A tyrosine on one of the strands of OsmE, the osmotically inducible lipoprotein of Stutzerimonas nitrititolerans, is the landmark of this binding site. Around it lie glutamates and a neighboring strand of serines and other small residues. The binder is an antibody Fv. Every structure and binding outcome here is a computed prediction, with no assay behind it.

Target sequence: MLKHAFIAIGLVTAVSGCASNSQNPLDRVTYRGEPLVKDVKHGMSQERVLALGGEPSSVTPRTARPGLCQEYVLYHDGHETPYYVTFDSSGHVDGKGFLTCAQMEENQR

Starting Fv: VH: EVQLQQSGAELVKAGASVKLSCPASGLIITTRSMHWVKQRPEQGLEWIGRILPLIGVTKFDPKFQGKATITADTSSNTAYLQLSSLTSEDTAVYYCARVEKGTLGYWGQGTTLTVSS VL: DIQMTQSSSSFSVSLGDRVTITCKATEDIKSILAWYQQKPGSAPRLLISGASKLQTGVPSRFSGSGSGKDYTLSITSLQTEDVATYYCQQYRTPPWTFGGGTKLEIK

Structure prediction before any mutation:
């Protein structure tokens, strides 16, 4: 009777330390009326996004893939919340969310 | 130390053009918008426009379209304001400012422009 | 364009006074409003952003409040160094616009 399970081939469980930045899920509710949150859609041009939102706090090159990241600060009751909009190499929106550009870039590595 | 060290006072004849400079030290302008503001005693503060230096995109108050041009040289870390076809209405102090968290947190000392006939 | 109105162009004030400066927008600016202090010969200094967030190094006797179209800057216990001109500014929608300013003068 065999009760011992030997792993004859060394199955290495790769432990990947995947750090990811998470968004506060309440921010989607808090900021739902903001043009950057409600009106920015995938595929929208950078020019259109600049017309919809306030002034970005920064515009930076992306590092994980080609394109740009525009970072904004959203305000509610004296609180500041970062919000990013990313563009592909053709200048069209391919992402948005309640993180800094740096935090978003960390998630894509 | 963070500074926007604007160019010195200018005396320029009506009809000419002038280019004002705003070199930055202790901060990088490449990724932040750079703004220009006009001040006359009777008119207060008037936003002229801004540039996003990384991508070269500008935006202006409509009343400065055709009057003002805003450029940036990221290699010299300097923003510029050019004013054309000068008149006495252009006599003012001109400030450059850099956005910090969505608002004008860093200001240059201002450049006085005097337009003579 | 959003117009910003400061109803008083000047106030005569005494040291120790509580001073309230008002600012009205022509449309809802969602508290995306800044207050600046300017002394003669100097650039404006940012005091308050987001209608109520006091900037680093600004004395706690300054405060901002308001929402929608109506905003105030308050100074409690006025000091000599607070004698200046104060501007509100909306930064919700370009073109960014300033109020006409309110100058504080000692009686």
């Amino acid at each position: 009777m065999l009760k011992h399970a030997f792993i004859a081939i060394g199955l290495v469980t790769a432990v990947s330390g995947c750090a990811s930045n998470s968004q506060n899920p309440l921010d989607r509710v808090t900021y739902r009326g903001e043009p950057l949150v409600k009106d920015v859609k995938h595929g929208m041009s950078q020019e259109r996004v600049l017309a919809l939102g306030g002034e970005p706090s920064s515009v930076t090159p992306r590092t994980a893939r080609p394109g740009l990241c525009q970072e904004y600060v959203l305000y509610h009751d004296g609180h500041e919340t970062p919000y990013y909009v990313t563009f592909d190499s053709s200048g069209h929106v391919d992402g948005k969310g309640f993180l800094t550009c740096a935090q978003m870039e960390e998630n894509q590595r | 130390e963070v500074q926007l060290q604007q160019s010195g006072a200018e005396l320029v004849k009506a009809g000419a053009s002038v280019k004002l400079s705003c070199p930055a030290s202790g901060l990088i302008i490449t990724t932040r918008s750079m703004h220009w503001v006009k001040q006359r005693p009777e008119q207060g503060l008037e936003w002229i426009g801004r540039i996003l230096p990384l991508i070269g995109v500008t935006k202006f108050d409509p009343k400065f379209q055709g009057k003002a041009t805003i450029t940036a040289d990221t290699s010299s870390n300097t923003a510029y304001l050019q004013l054309s076809s000068l008149t006495s209405e252009d006599t003012a102090v001109y400030y450059c400012a850099r956005v910090e968290k969505g608002t004008l947190g860093y200001w240059g000392q201002g450049t006085t422009l005097t337009v003579s006939s | 364009d959003i117009q910003m109105t400061q109803s008083s162009s000047s106030f005569s004030v005494s040291l120790g006074d509580r001073v309230t400066i008002t600012c009205k927008a022509t449309e809802d600016i969602k508290s995306i409003l800044a207050w600046y202090q300017q002394k003669p010969g100097s650039a404006p200094r940012l005091l308050i952003s987001g209608a109520s967030k006091l900037q680093t190094g600004v004395p706690s006797r300054f405060s901002g409040s308001g929402s929608g179209k109506d905003y105030t800057l308050s100074i409690t216990s006025l000091q000599t160094e607070d004698v200046a001109t104060y501007y509100c500014q909306q930064y919700r929608t370009p073109p960014w616009t300033f109020g006409g300013g309110t100058k504080l003068e000692i009686k």

Binder residues carry H: or L: for the heavy or light chain and are numbered sequentially along each, without an antibody numbering scheme. Unprefixed residues belong to OsmE. In the starting model, the heavy chain lies along E55 to P61, while the light chain meets the tyrosine, Y75, and nearby E80. Each mutant is built on the current lead and compared with it.

## H:V57S and L:S49K

What happens with H:V57S in CDR-H2 and L:S49K in the light framework? Predicted binding is stronger, and this mutant becomes the current lead.

H:S57 only grazes L50, as the valine did. L:K49 turns a faint contact with E80 into a salt bridge, displacing that of L:K53, and the H:G102 backbone gains a hydrogen bond to S57. A long, positive side chain suits a glutamate, but the paired substitutions leave the credit unassigned.

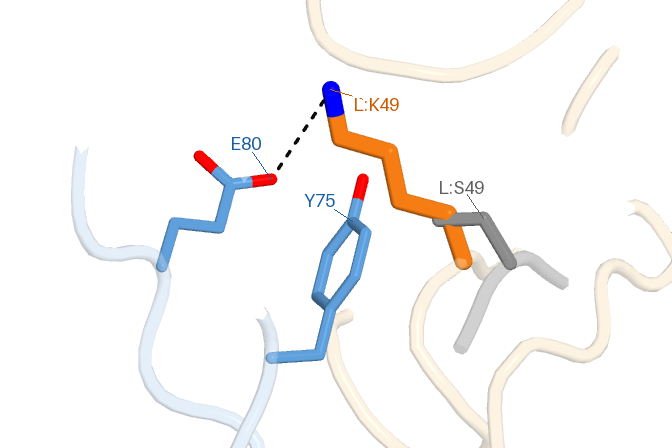
L:S49K near Y75 and E80, with the old side chain gray, the new one orange and target residues blue. These views use one predicted model apiece and draw its polar contacts as dashes; some don't hold up in repeat predictions, and the text doesn't count them.

## H:R32N

How does H:R32N fare in CDR-H1? It is predicted to be beneficial and joins the current lead.

Arginine rested against S58, whereas asparagine just brushes S57 and S58, and H:T31 loses its packing with V59. These contacts do not explain the gain, though a shorter side chain may let the loop sit more comfortably against the strand.

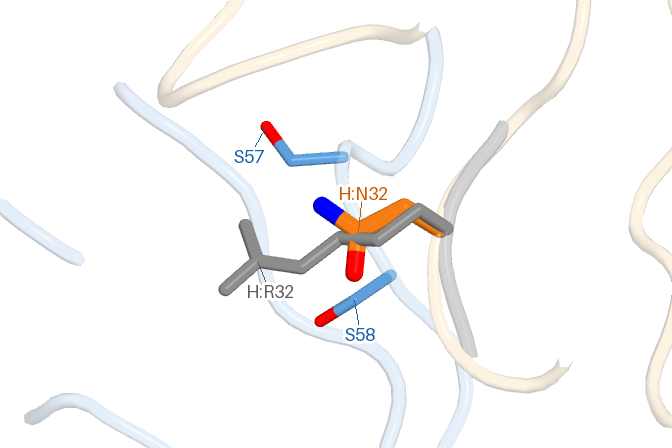
H:R32N beside S57 and S58.

## L:K49V

What about L:K49V in the framework? It ranks lower, so the lysine stays.

Valine leans on Y75 but cannot pair with E80. L:K53 resumes its salt bridge to that glutamate, apparently without making up the loss. The position seems better served by a positive charge than by a small hydrophobic group.

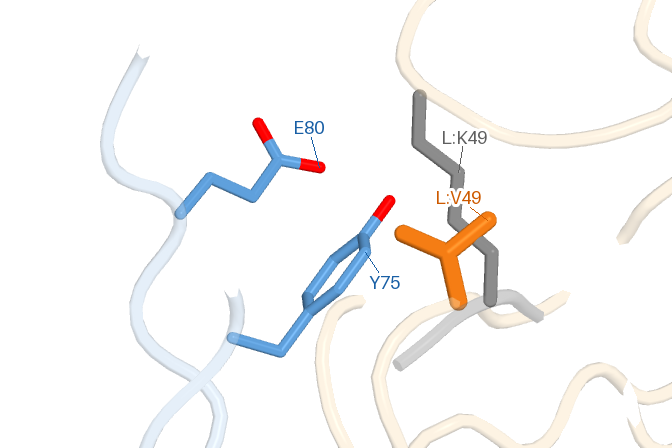
L:K49V with Y75 and E80.

## H:R50Y

What does H:R50Y do in CDR-H2? Predicted binding is much weaker.

Tyrosine touches E55 but gives up arginine's salt bridge. H:K59 also loses its bridge to E55 and its hydrogen bond to the L50 backbone, while H:S33 loses a backbone-to-backbone bond with S57. New hydrogen bonds from H:S33 and H:H35 to E55 seem a poor substitute for charged partners.

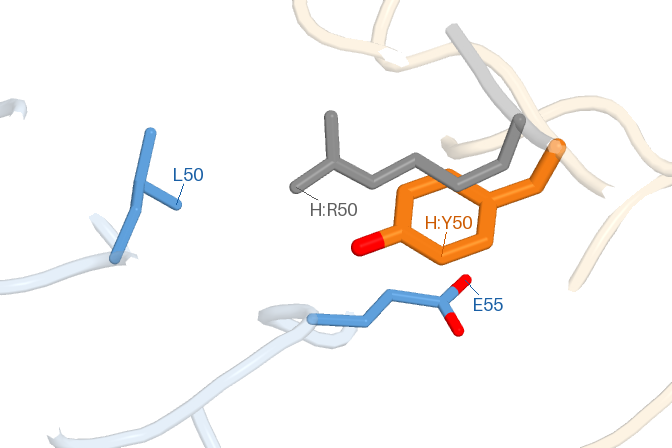
H:R50Y with L50 and E55.

## H:L52F and H:K101L

How do H:L52F in CDR-H2 and H:K101L in CDR-H3 work together? The mutant comes out far behind in the prediction.

Phenylalanine keeps leucine's contacts with P56 and V59 but loses L50. H:L101 lies against V73, and the position's backbone bond to Y75 disappears, as does the bond between H:S33 and S57. The ring may be too bulky here, although either substitution could be responsible.

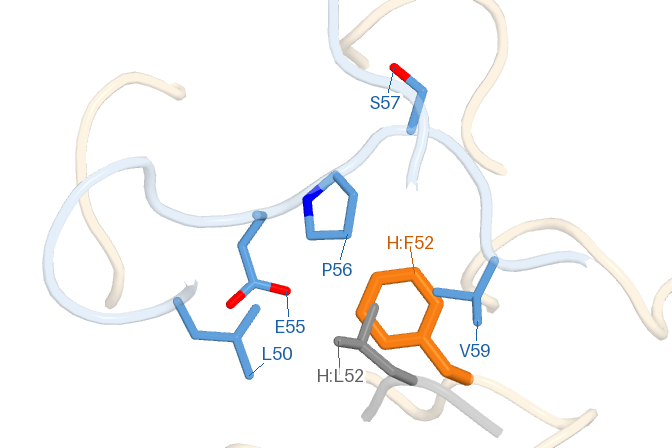
H:L52F among L50, E55, P56, S57 and V59.

## L:I32E

What is the effect of L:I32E in CDR-L1? It is predicted to be neutral and is not kept.

Isoleucine skims Y75. Glutamate makes fuller contact but brings its negative charge close to E34. Meanwhile L:R92 forms a salt bridge with E34, and L:K53 with E80, so attraction and repulsion may roughly cancel.

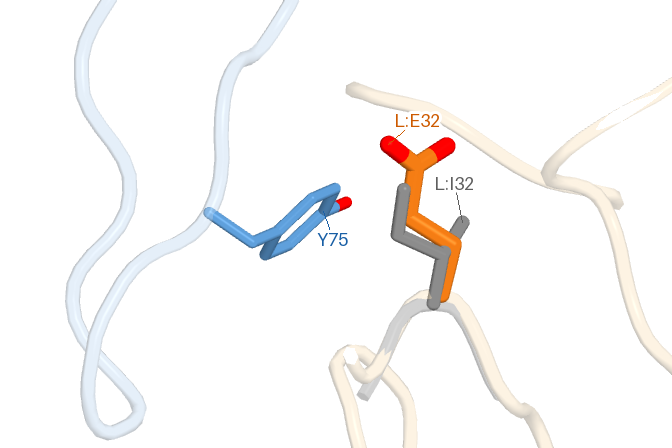
L:I32E next to Y75.

## H:N32S

How does H:N32S compare in CDR-H1? It ranks far lower.

Serine replaces asparagine's light touch with a hydrogen bond to the S57 backbone. However, neighboring H:S33 loses its own backbone bond to S57, and H:T31 comes away from T60. The new bond may compete with the main-chain pairing, a reminder that an added hydrogen bond can cost a more useful one.

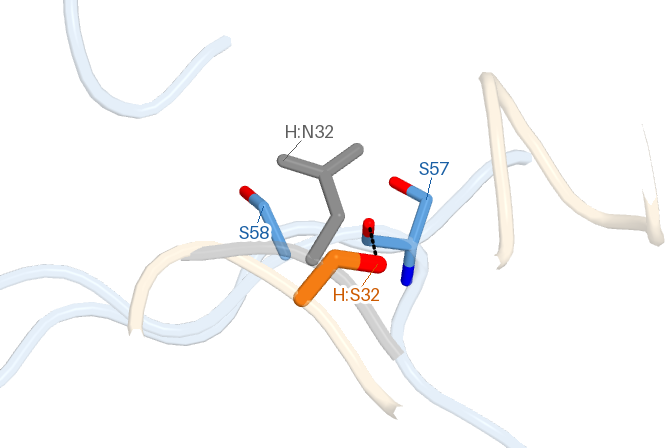
H:N32S beside S57 and S58.

## H:N32S and H:K101N

What if H:N32S is combined with H:K101N in CDR-H3? The pair is predicted to be strongly deleterious.

H:N101 keeps lysine's backbone bond to Y75, which needs no particular side chain. H:S32 again bonds to S57, and both H:S33 and H:G102 lose their backbone bonds to it. Since H:N32S alone causes a large drop, this says little about H:K101N.

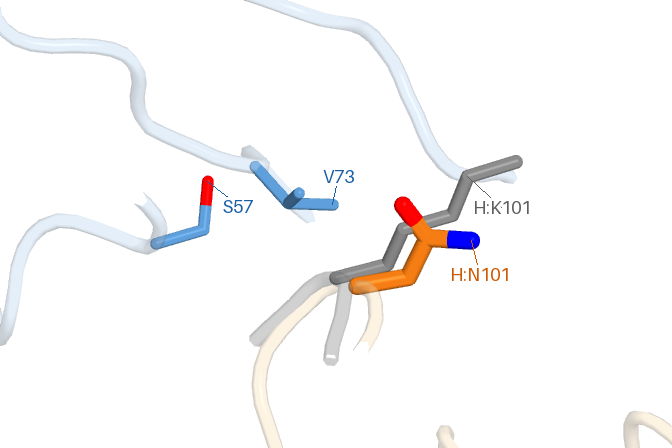
H:K101N with S57 and V73.

## H:T31R and H:K101D

Where do H:T31R in CDR-H1 and H:K101D in CDR-H3 leave the design? Far behind the current lead in the prediction.

Arginine preserves threonine's backbone pairing with V59 but not its contact with T60. Aspartate loses the backbone bond to Y75 and merely grazes it and S57. H:L52 lifts off V59, H:L54 leaves T60, and H:N32 bonds to S57 in place of H:S33. The strand interface appears to loosen, though neither substitution can be singled out.

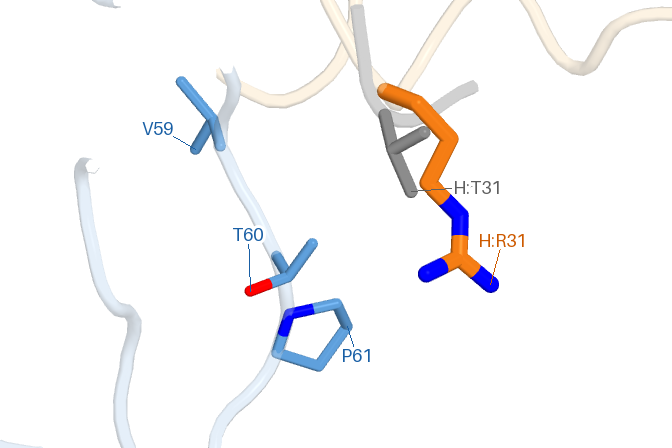
H:T31R alongside V59, T60 and P61.

## H:S57A

What does H:S57A change in CDR-H2? It is predicted to be harmless but no better, and serine remains.

Both residues make only a glancing contact with L50, so the hydroxyl seems dispensable. The hydrogen bonds from H:K59 to L50 and from H:K101 to Y75 vanish at no evident net cost, while L:K53 regains its bridge to E80.

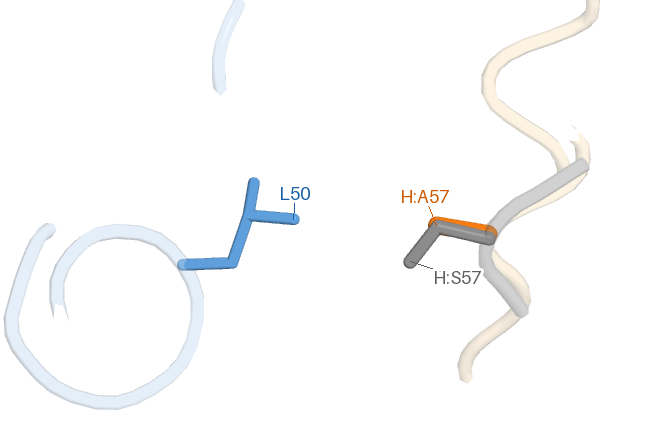
H:S57A near L50.

## L:G50K

How does L:G50K fare in CDR-L2? It is predicted to be very harmful.

Glycine sits lightly beside Y75 and G78. Lysine presses against Y75 and E80 without forming a salt bridge. In the heavy chain, H:S33 and H:V99 lose their hold on S57. A long side chain may wedge the partners apart here, even with an opposite charge nearby.

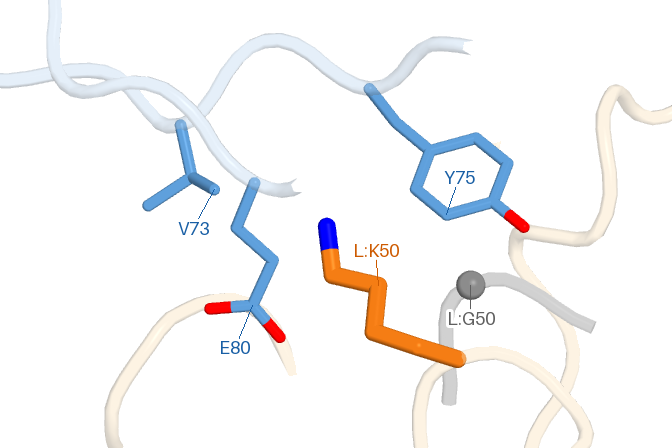
L:G50K with V73, Y75 and E80.

## H:I55N

What follows from H:I55N in CDR-H2? Predicted binding becomes far weaker.

Isoleucine loosely touches Q46, L50, V59 and L68, a mostly hydrophobic patch, while asparagine finds no lasting partner. H:L52 slips off P56, and H:N32 again replaces H:S33 in bonding to S57. Several faint nonpolar contacts may together hold this loop in place.

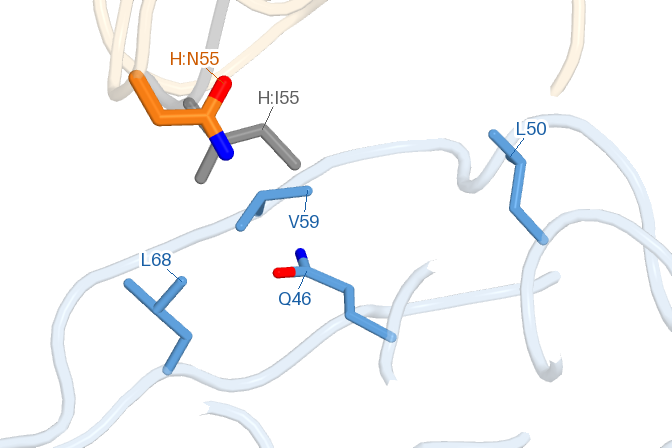
H:I55N among Q46, L50, V59 and L68.

## L:I32Y

What does L:I32Y bring to CDR-L1? The mutant comes out ahead in the prediction and becomes the current lead.

Where isoleucine skimmed Y75, tyrosine settles against it and hydrogen bonds to the V73 backbone. H:K101 trades its backbone bond to Y75 for a salt bridge with E71. L:R92 pairs with E34 and L:K53 with E80, but both did so in the neutral L:I32E mutant. The likelier advantage is a broad ring with a polar tip that reaches beyond Y75.

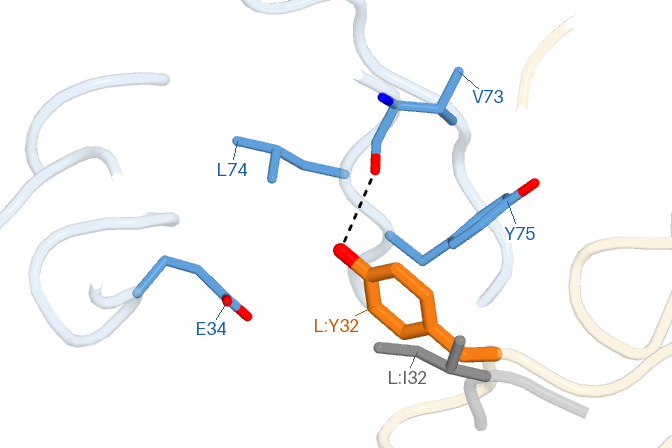
L:I32Y with E34, V73, L74 and Y75.

## H:L52V and H:K101F

What comes of H:L52V in CDR-H2 with H:K101F in CDR-H3? The combination ranks much lower.

The shorter valine keeps V59 but no longer reaches P56. Phenylalanine gives up the E71 salt bridge for slight contacts with S57, V73 and Y75, and H:S33 again loses its bond to S57. Both mutants that replace H:L52 also make H:K101 hydrophobic, so the two effects remain entangled.

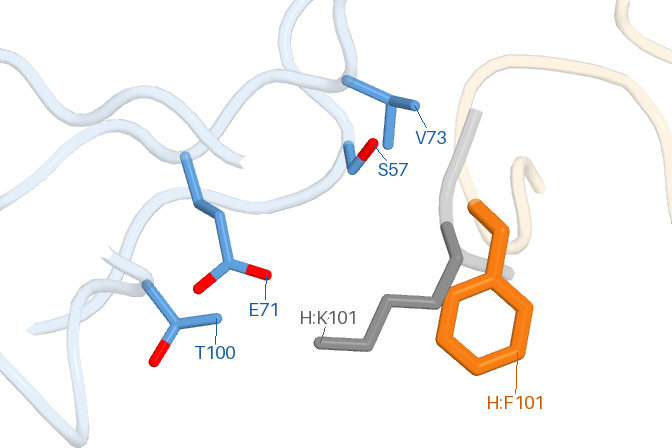
H:K101F with S57, E71, V73 and T100.

## H:K101E and L:Y91I

How do H:K101E in CDR-H3 and L:Y91I in CDR-L3 compare? Together they are predicted to be neutral, and neither is kept.

Glutamate loses the E71 bridge and sits near the like-charged E80. Isoleucine still contacts Y75 but lacks tyrosine's hydrogen bond to it. L:Y32 leaves V73 to touch L74 and hydrogen bond with E34, which may compensate. The E71 bridge therefore looks optional.

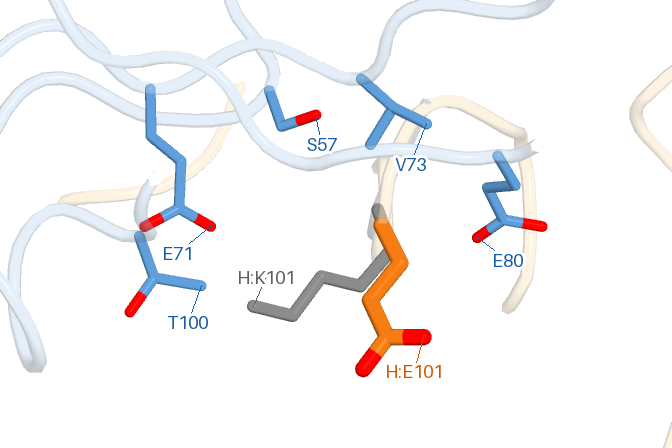
H:K101E with S57, E71, V73, E80 and T100.

## L:Y91N

What does L:Y91N do in CDR-L3? Predicted binding is about unchanged, and the tyrosine stays.

Asparagine loses both the packing and the hydrogen bond with Y75 and makes no persistent target contact. L:Y32 again exchanges its V73 bond for contact with L74. Despite its close contacts, L:Y91 seems to contribute little in this setting.

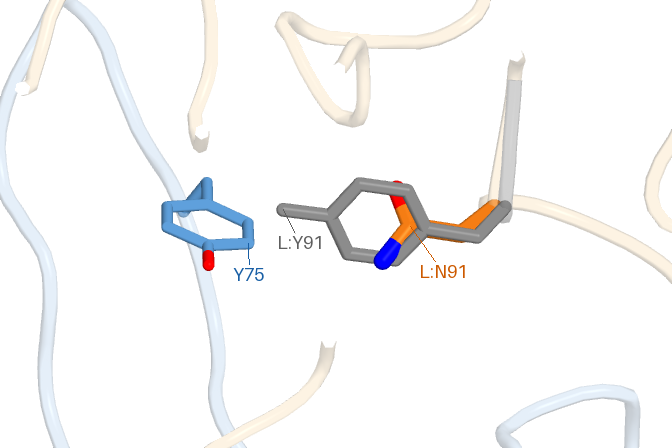
L:Y91N near Y75.

## L:Y32L

How does L:Y32L fare in CDR-L1? It is predicted to be deleterious, so the current lead stands.

Leucine still lies against Y75 but cannot hydrogen bond to V73, and the bridge from H:K101 to E71 goes too. Neutral mutants have also lost these bonds, but there the tyrosine found other partners. Touching Y75 alone seems insufficient to match it.

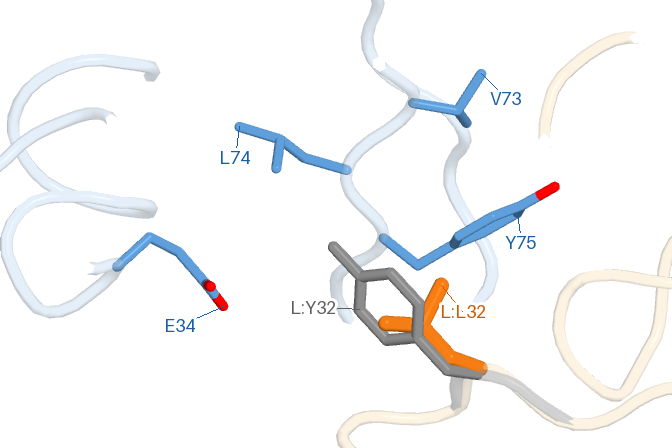
L:Y32L with E34, V73, L74 and Y75.

## What OsmE wants from a binder

The best design carries H:R32N, H:V57S, L:I32Y and L:S49K. Its predicted binding is much stronger than the starting Fv's, and its interface is modelled with confidence.

Final Fv: VH: EVQLQQSGAELVKAGASVKLSCPASGLIITTNSMHWVKQRPEQGLEWIGRILPLIGSTKFDPKFQGKATITADTSSNTAYLQLSSLTSEDTAVYYCARVEKGTLGYWGQGTTLTVSS VL: DIQMTQSSSSFSVSLGDRVTITCKATEDIKSYLAWYQQKPGSAPRLLIKGASKLQTGVPSRFSGSGSGKDYTLSITSLQTEDVATYYCQQYRTPPWTFGGGTKLEIK

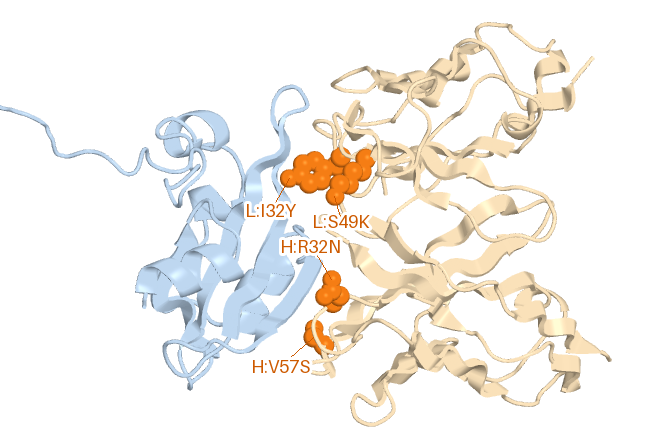
The final complex, with OsmE pale blue, the Fv pale orange and side chains that differ from the start as orange spheres.

The predictions favor main-chain pairing with the target strand: H:T31 with V59, and H:S33 and H:G102 with S57. Every large drop comes with loss of the H:S33 bond, though that may be a symptom of a shifted fit. Asparagine does best at H:32. Beside it, the favored designs keep aliphatic side chains at H:L52, H:L54 and H:I55, covering P56, V59 to P61 and the adjoining hydrophobic patch.

They also favor positive partners for the glutamates, especially H:R50, supported by H:K59, at E55, and L:K49 at E80. Near Y75, tyrosine is preferred at L:32, with a ring for packing and a hydroxyl for neighboring polar groups. H:57 accepts serine or alanine, and L:91 is forgiving.

The changes to avoid, according to the predictions, are removing the charge at H:50 or L:49, putting serine at H:32, making H:55 polar, and crowding a long side chain into the place of L:G50.